Scientist: How does a nanobody grip a surface where small nonpolar side chains lie among acidic residues and backbone groups that need hydrogen-bond partners? That is the problem at this site on the head-tail joining protein from Nitrospirillum.

The target sequence is: MPDVFDVALDALYADPNMACDGVYTPDGGAPVAVRVVWAQPDRDFSSSNGGGVTARATIARIRTSELPAAARGAALVVDGVPYQVDKPTQPGKRRREWHLELSPL

The starting nanobody is: QVQLQESGGGLVMTGGSLRLSCAVSGRTLSSLFIAWFRQAPGKEREFVSGMFWSNPVSYSADSVKDRFTISRDKTKNTVYLQMNSLKPEDTAVYYCAAAGSRRIRYIYDPDEYDYWGQGTQVTVSS

The two are predicted to dock like this:
């Protein structure tokens, strides 16, 4: 019997209104097509002390089942817009998703 | 339920240009990833360039990304491969291929593609 959290997660990525087509390319590796969900930045407050260029992280969510490994320096094109992966993390105890902090290319 | 028909191959001199066309027919073009592959004699098919139909950003092999450009024309249901600065090593049969955009994973892998054209010969002479 599938876990209720896995079923809900897969339903999110299957929703064409919530997920986008993307291509992840590891540094020096072959590109992989992935489904991407944009994460909402969740900050209690933001510090504006960083010289005016840093406001909010751009975070892409990708299921671990689609992307077994992620690394800084990879390219991610989402819905035609290119990004560089700055910081990959896997939140939560189940590690079902990558959260990729991105910067525009 | 997707049909692909290539055209535009031929003989061209080194340094020349050629544009291949792939006419796409079937039910749902907007849900496809469409790519060009090539196969030289005695070699395996290799990925050249591809794109999502819905989003015209090209994903090209490193060996061609500065010289070849994939594009599409929605009004003609046609995908193009513009090949510039051609070299003898570009000599191959070029194939148009397609897969469902939500199913495809390894875009360089020809086994991921469900629909194939018959191929068009490109010969680059010295």
């Amino acid at each position: 019997m599938p876990d209720v959290f896995d079923v809900a997660l897969d339903a999110l990525y299957a929703d064409p209104n919530m997920a986008c087509d993307g291509v992840y390319t590891p540094d020096g590796g072959a590109p992989v097509a992935v489904r991407v969900v944009w994460a909402q930045p969740d900050r209690d407050f933001s510090s504006s002390n960083g010289g005016g260029v840093t406001a909010r992280a751009t975070i892409a969510r990708i299921r671990t089942s689609e992307l077994p490994a992620a690394a800084r320096g990879a390219a991610l094109v989402v819905d035609g817009v290119p990004y560089q992966v700055d910081k990959p993390t896997q939140p939560g105890k189940r590690r079902r998703e990558w959260h990729l902090e991105l910067s525009p290319l | 339920q997707v049909q692909l028909q290539e055209s535009g191959g031929g003989l061209v001199m080194t340094g020349g240009s050629l544009r291949l066309s792939c006419a796409v027919s079937g039910r749902t073009l907007s849900s496809l990833f469409i790519a060009w592959f090539r196969q030289a004699p005695g070699k395996e098919r290799e990925f050249v360039s591809g794109m999502f139909w819905s989003n015209p950003v090209s994903y090209s092999a490193d060996s061609v990304k500065d010289r070849f450009t994939i594009s599409r024309d929605k009004t003609k249901n046609t995908v193009y491969l513009q090949m510039n600065s051609l070299k003898p090593e570009d000599t191959a049969v070029y194939y148009c291929a397609a897969a469902g955009s939500r199913r495809i994973r390894y875009i360089y892998d020809p086994d991921e593609y469900d629909y194939w054209g018959q191929g068009t010969q490109v010969t680059v002479s010295s």

Colleague: The effects on binding are predictions, drawn from evaluating computed structures, and nothing here is measured. Numbering runs sequentially along each chain, without an antibody scheme.

In the binder's CDR2 loop, Phe52 lies against target Asp21 and Val23, Asn55 hydrogen-bonds to Asp79, Val57 meets Gly80, and Tyr59 covers Val23 and Val77. In CDR3, Arg102 reaches target Ala14, Pro16 and Arg35, while Arg105 pairs backbones with Ala33 and touches Glu66. Binder Tyr106 rests on target Val32, and Ile107 and Tyr108 share Pro31. Each mutant is compared with the parent, meaning the best design so far.

Scientist: What does Asn55→Ser/Tyr108→Asp/Asp111→Ser do?

Colleague: The modelled interaction gets weaker, so the parent stays. In that parent, Asn55 bonds to both the side chain and backbone of target Asp79, Tyr108 covers Pro31, and Asp111 has no lasting contact. The mutant cannot be placed reliably. Serine may be too short, or aspartate too polar for a proline ring, but their effects cannot be separated.

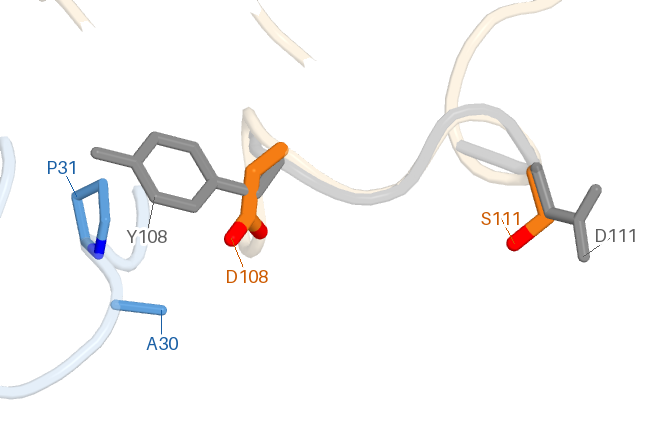
Tyr108→Asp/Asp111→Ser is overlaid on the parent's pose near target Ala30 and Pro31, with old side chains gray, new ones orange and target residues blue. These views use one predicted model apiece and draw its polar contacts as dashes; a bond that most other predictions lack is treated as absent in the text.

Scientist: And Phe52→Lys?

Colleague: This also weakens the modelled interaction. Phenylalanine offers a flat face to target Asp21 and Val23, whereas the lysine mutant has no dependable pose. A positive charge might seem attractive beside aspartate, but I infer that it cannot replace the ring's packing.

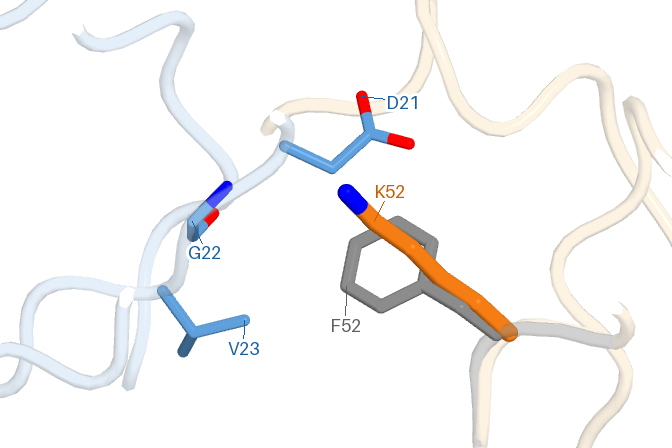
Phe52→Lys is laid onto the parent's pose beside target Asp21, Gly22 and Val23.

Scientist: How about Val57→Gly?

Colleague: The modelled interaction gets stronger, and this mutant becomes the parent. Valine sits against target Gly80, which glycine only grazes, so the contacts alone do not explain the gain. Perhaps losing a branched side chain lets CDR2 settle more comfortably against the target loop.

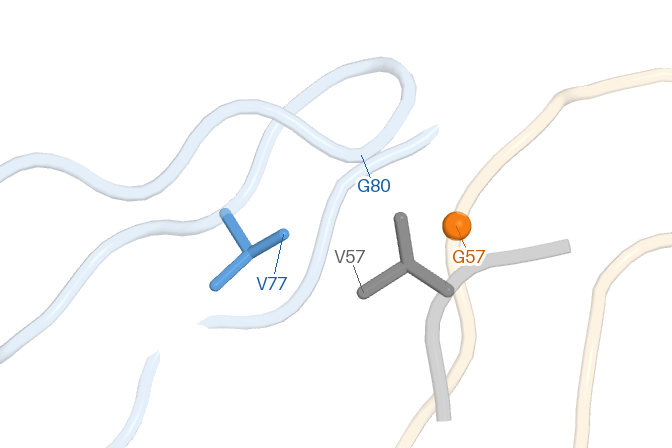
Val57→Gly is shown with target Val77 and Gly80.

Scientist: With Gly57 in place, what comes of Phe52→Asn?

Colleague: A much weaker modelled interaction, with no trustworthy binding arrangement. Asparagine could in principle hydrogen-bond to target Asp21, but its small polar amide is probably a poor substitute for the ring that covers Val23.

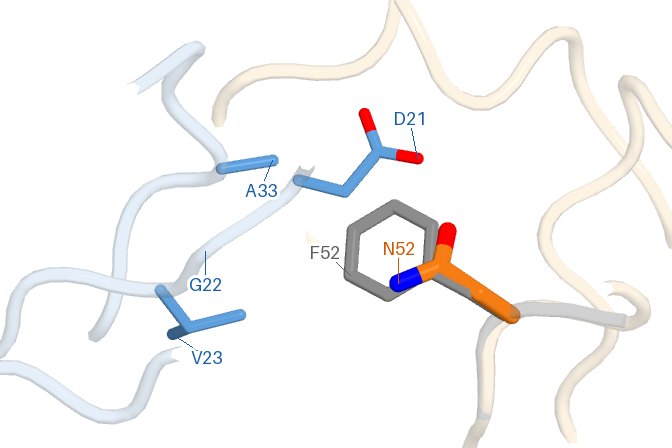
Phe52→Asn is superimposed on the parent's pose near target Asp21, Gly22, Val23 and Ala33.

Scientist: What happens with Ile107→Trp?

Colleague: The modelled interaction weakens sharply. Isoleucine in CDR3 rests on target Pro31, and where tryptophan would sit is uncertain. Both are hydrophobic, which suggests a problem of shape: the broad, rigid indole may not fit the space available.

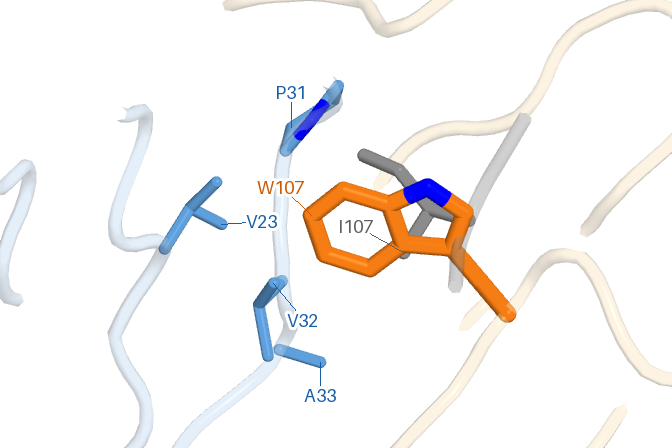
Ile107→Trp appears with target Val23, Pro31, Val32 and Ala33.

Scientist: Consider Phe52→Leu/Pro56→Ser/Ser58→Thr.

Colleague: Together they make the modelled interaction far weaker. The parent has Phe52 on target Asp21 and Val23 and Pro56 against Asp79, while Ser58 has no regular partner. The mutant's placement is unresolved. Losing the aromatic ring is a plausible cause, though the other CDR2 changes could contribute.

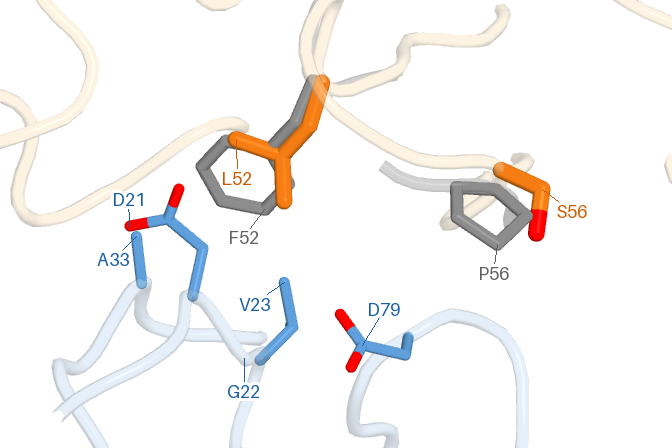
Phe52→Leu/Pro56→Ser is overlaid on the parent's pose near target Asp21, Val23 and Asp79.

Scientist: What about Arg102→Ile/Arg105→Leu/Tyr108→Leu?

Colleague: The modelled interaction is much weaker, and no clear pose emerges. Replacing Arg102 removes a positive charge near target Arg35, which might be expected to help. However, Arg105 lies along target Glu66 and bonds to its backbone, besides pairing with Ala33, and Tyr108 covers Pro31. Leucine's side chain cannot hydrogen-bond, so position 105 is a suspect, although this mutant does not isolate it.

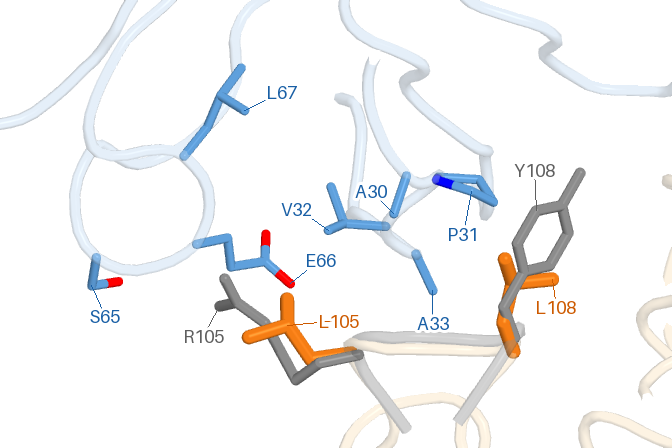
Arg105→Leu/Tyr108→Leu is shown with target residues including Pro31, Ala33 and Glu66.

Scientist: How does Phe52→Met fare?

Colleague: It leaves the modelled interaction far weaker and the binding geometry uncertain. Methionine is large and nonpolar, but also flexible. The patch at target Asp21 and Val23 seems to need something more, perhaps the rigid, flat surface of phenylalanine.

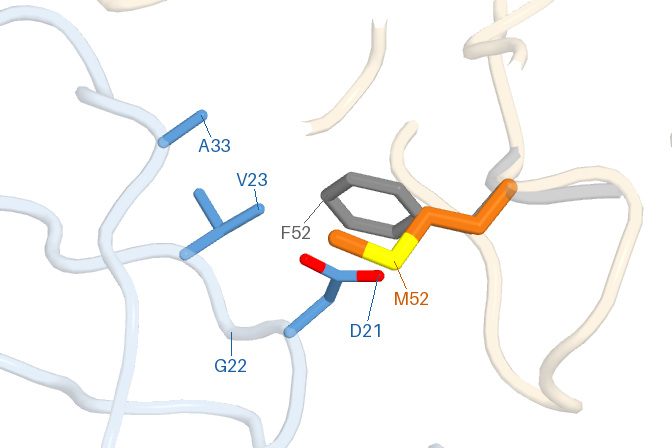
Phe52→Met is placed on the parent's pose beside target Asp21, Gly22, Val23 and Ala33.

Scientist: And Tyr108→Met?

Colleague: Here the modelled interaction strengthens, so Met108 joins Gly57 in the parent. Methionine keeps tyrosine's contact with target Pro31, and neighbouring binder Ile107 now reaches Val23 as well. A slimmer, flexible chain may fit around the proline while letting CDR3 adjust.

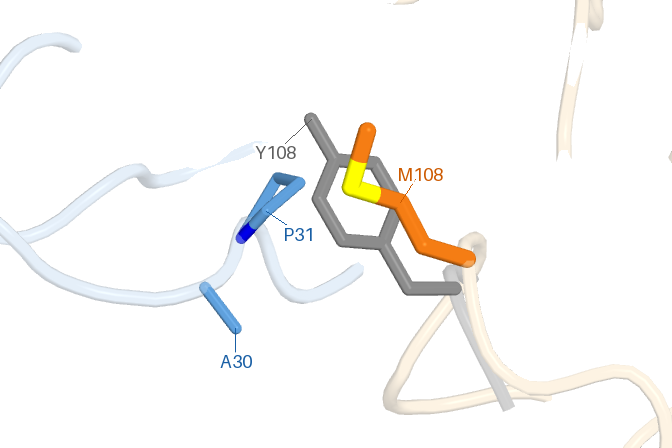
Tyr108→Met is drawn beside target Ala30 and Pro31.

Scientist: What is the result of Phe52→Leu/Pro56→Ser/Arg102→Trp?

Colleague: The modelled interaction becomes much weaker. In the current parent, Phe52 spans target Asp21, Gly22 and Val23, Pro56 touches Asp79 and shares a backbone hydrogen bond with Gly80, and Arg102 remains near Arg35. There is no reliable mutant pose to compare. Leu52 and Ser56 have now appeared together in both of their mutants, so neither can be judged alone.

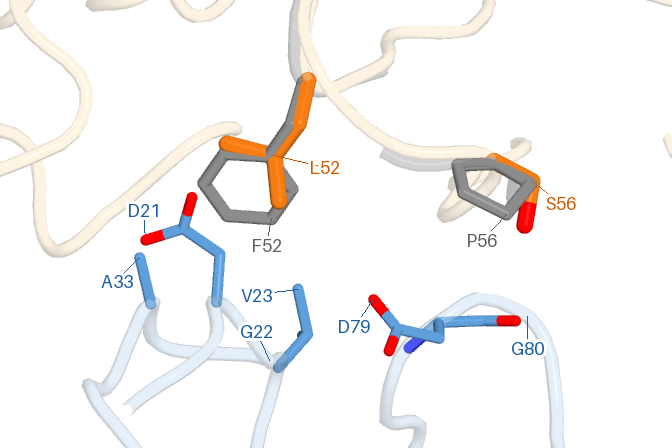
Phe52→Leu/Pro56→Ser is laid onto the parent's pose with target Asp21, Val23, Asp79 and Gly80.

Scientist: What about Leu29→Phe/Pro56→Ser/Glu112→Gly?

Colleague: That gives a stronger modelled interaction, and all three changes carry forward. Ser56 keeps the backbone bond to target Gly80, adds one to Asp79, and hydrogen-bonds to the backbone of Asp21. Binder Tyr59 moves from Val23 and Val77 to Thr25 and Pro31, while Ile107 leaves Val23.

Unlike proline, serine has a backbone NH and a hydroxyl to offer, which may explain the gain. Positions 29 in CDR1 and 112 in CDR3 make no persistent target contact before or after, but they could shape the loops, so the credit belongs to the set.

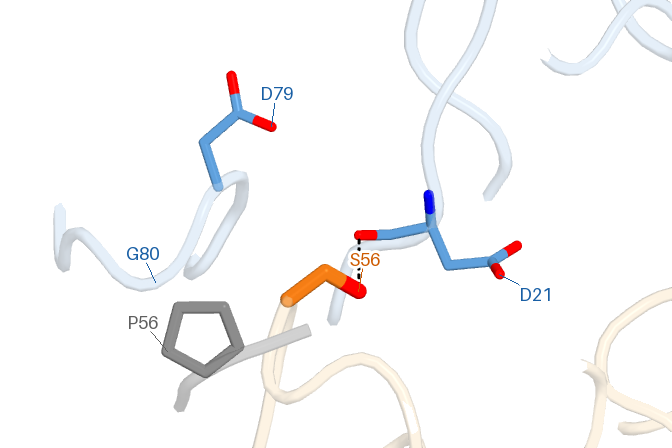
Pro56→Ser is shown near target Asp21, Asp79 and Gly80, with the old binder laid onto the new pose.

Scientist: From that parent, what does Gly57→Val/Tyr106→Met/Ile107→Asp do?

Colleague: It greatly weakens the modelled interaction and leaves the pose undetermined. Gly57 lightly brushes target Asp21, Val23 and Val77, Tyr106 rests on Val32, and Ile107 on Pro31. Restoring valine may crowd CDR2, and aspartate would put a charge against a nonpolar ring. The part played by Met106 is unknown.

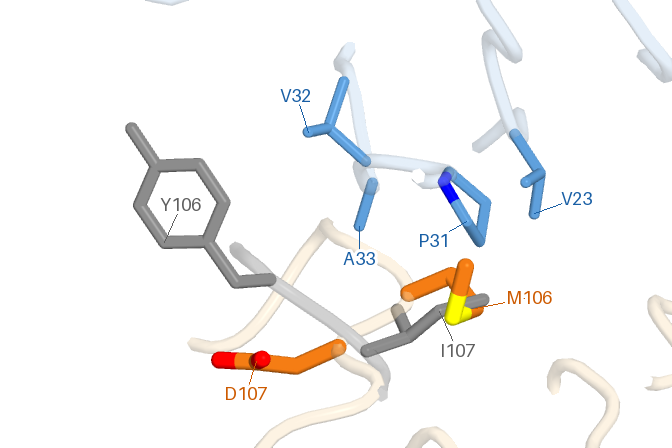
Tyr106→Met/Ile107→Asp is overlaid on the parent's pose near target Val23, Pro31, Val32 and Ala33.

Scientist: And Met108→Pro?

Colleague: The modelled interaction gets far weaker. Proline still touches target Pro31, binder Ile107 gains a backbone bond to Pro31 and contact with Val23, and Asn55 meets Asp79. Yet Ser56 loses its bonds to Asp21, Asp79 and Gly80. My inference is that constraining CDR3 shifts the binder, costing CDR2 more than the new contacts repay.

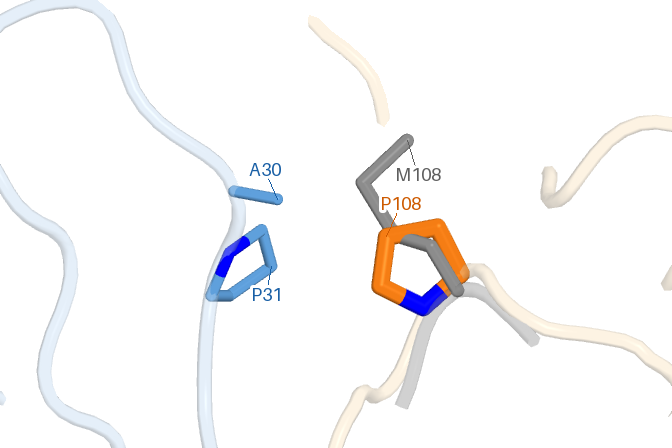
Met108→Pro appears next to target Ala30 and Pro31.

Scientist: What follows from Tyr59→Gly?

Colleague: A large drop in the strength of the modelled interaction. Tyrosine lies across target Thr25 and Pro31, whereas glycine only skims Val23 and Pro31. Binder Phe52 gains contact with Ala33, and Asn55 bonds to the backbones of Asp21 and Asp79, but the Ser56 bonds disappear. The tyrosine probably both supplies packing and helps position CDR2.

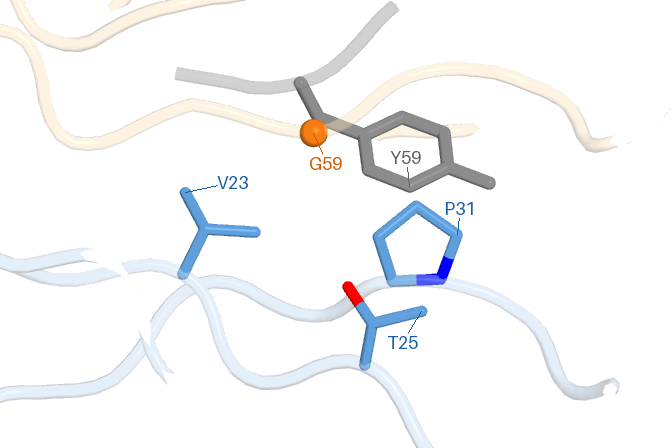
Tyr59→Gly is shown with target Val23, Thr25 and Pro31.

Scientist: How about Phe52→Val?

Colleague: The modelled interaction comes out much weaker, without a convincing pose. Valine is nonpolar but short and branched, so it probably cannot cover the stretch from target Asp21 to Val23 as the ring does.

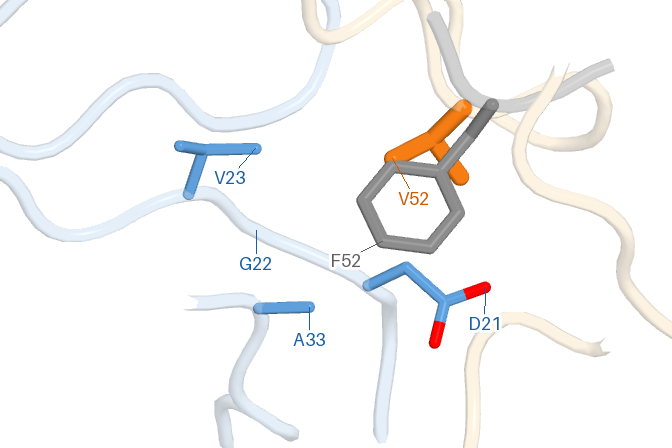
Phe52→Val is drawn with target Asp21, Gly22, Val23 and Ala33.

Scientist: What does Phe33→Val do?

Colleague: It makes the modelled interaction far weaker. This CDR1 phenylalanine scarcely reaches target Val23, and the mutant cannot be positioned with confidence, so direct contacts do not explain so large a loss. The ring might support the binder's own loops.

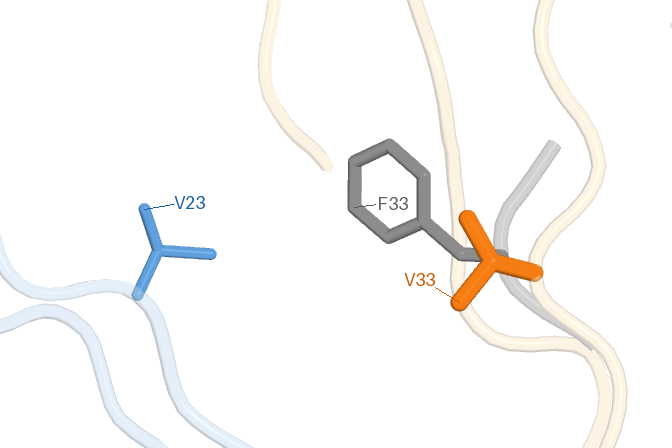
Phe33→Val is shown beside target Val23.

Scientist: And Phe52→Lys on the present parent?

Colleague: This time the modelled interaction is much weaker, again with no settled pose. The parent's ring covers target Asp21, Gly22 and Val23, and the changes accumulated elsewhere apparently do nothing to make a flexible, charged chain suit that patch.

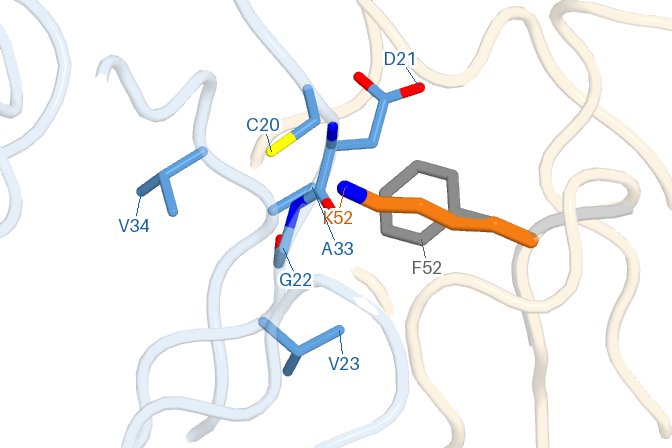
Phe52→Lys is superimposed on the parent's pose near target residues including Asp21, Gly22, Val23 and Ala33.

Scientist: What happens with Arg105→Leu alone?

Colleague: The modelled interaction weakens greatly. Leucine keeps the backbone pairing with target Ala33 but loses both the packing against Glu66 and the bond to its backbone. Binder Ser54 gains a hydrogen bond to Asp21, while Ser56 loses its bonds. Arginine's reach and hydrogen-bond donors seem important, and its charge may suit the acidic neighbourhood.

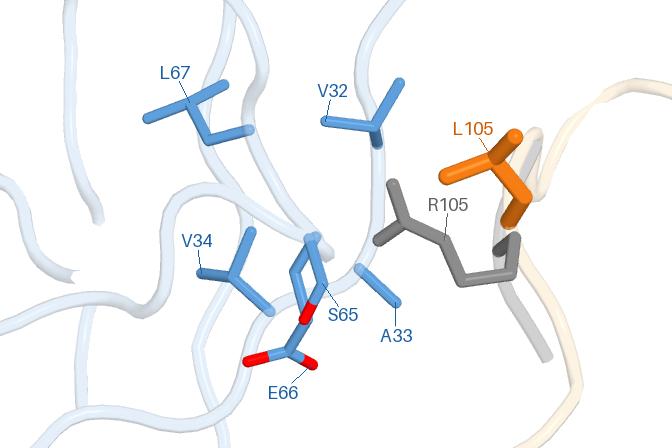
Arg105→Leu appears with target residues including Val32, Ala33, Ser65 and Glu66.

Scientist: And Phe52→Gln?

Colleague: The modelled interaction is far weaker, so the parent stands. No dependable arrangement replaces the ring's contacts with target Asp21, Gly22 and Val23. Glutamine is longer than asparagine, but presumably suffers from the same lack of a broad nonpolar face.

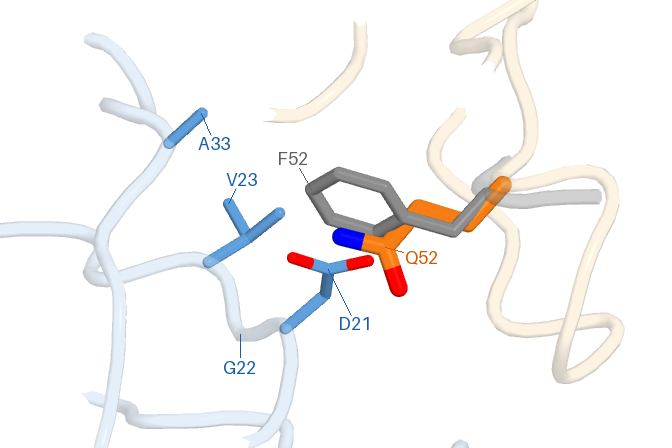
Phe52→Gln is shown with target Asp21, Gly22, Val23 and Ala33.

Scientist: Which design comes out best overall?

Colleague: The one carrying Leu29→Phe/Pro56→Ser/Val57→Gly/Tyr108→Met/Glu112→Gly. Its modelled interaction is far stronger than that of the starting nanobody, though confidence in its predicted interface is only moderate.

Its sequence is: QVQLQESGGGLVMTGGSLRLSCAVSGRTFSSLFIAWFRQAPGKEREFVSGMFWSNSGSYSADSVKDRFTISRDKTKNTVYLQMNSLKPEDTAVYYCAAAGSRRIRYIMDPDGYDYWGQGTQVTVSS

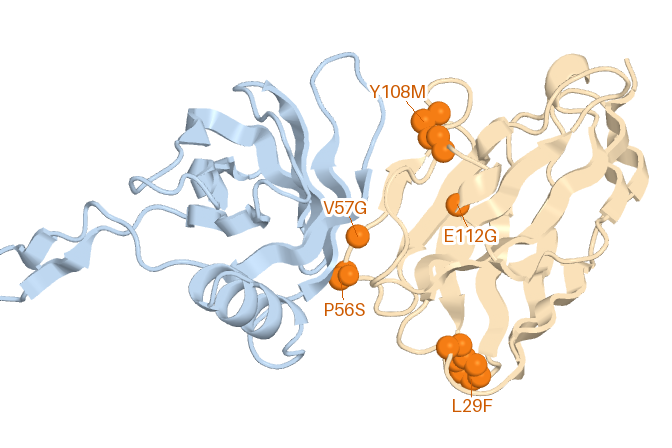
The whole final complex shows the target in pale blue, the binder in pale orange and the side chains that differ from the start as orange spheres.

Scientist: So what does this target want from a binder?

Colleague: In CDR2, the predictions favor phenylalanine at 52 over the target strand from Asp21 to Val23, and tyrosine at 59 against Thr25 and Pro31. Between them they favor small residues: glycine at 57 and, at least alongside Phe29 and Gly112, serine at 56 bonding to the target backbone. In CDR3, they favor arginine at 105 against target Glu66 and moderately sized nonpolar chains, Ile107 and Met108, around Pro31. Binder Tyr106 covers Val32, though its contribution is never isolated.

They argue against charged, polar or aliphatic replacements at 52, with other aromatics untested. They also disfavor tryptophan at 107, proline at 108, leucine at 105, and trimming Tyr59 or Phe33. Any new contact should be weighed against losses elsewhere, because several mutants gain contacts while giving up the Ser56 hydrogen bonds, and each is predicted to bind far more weakly.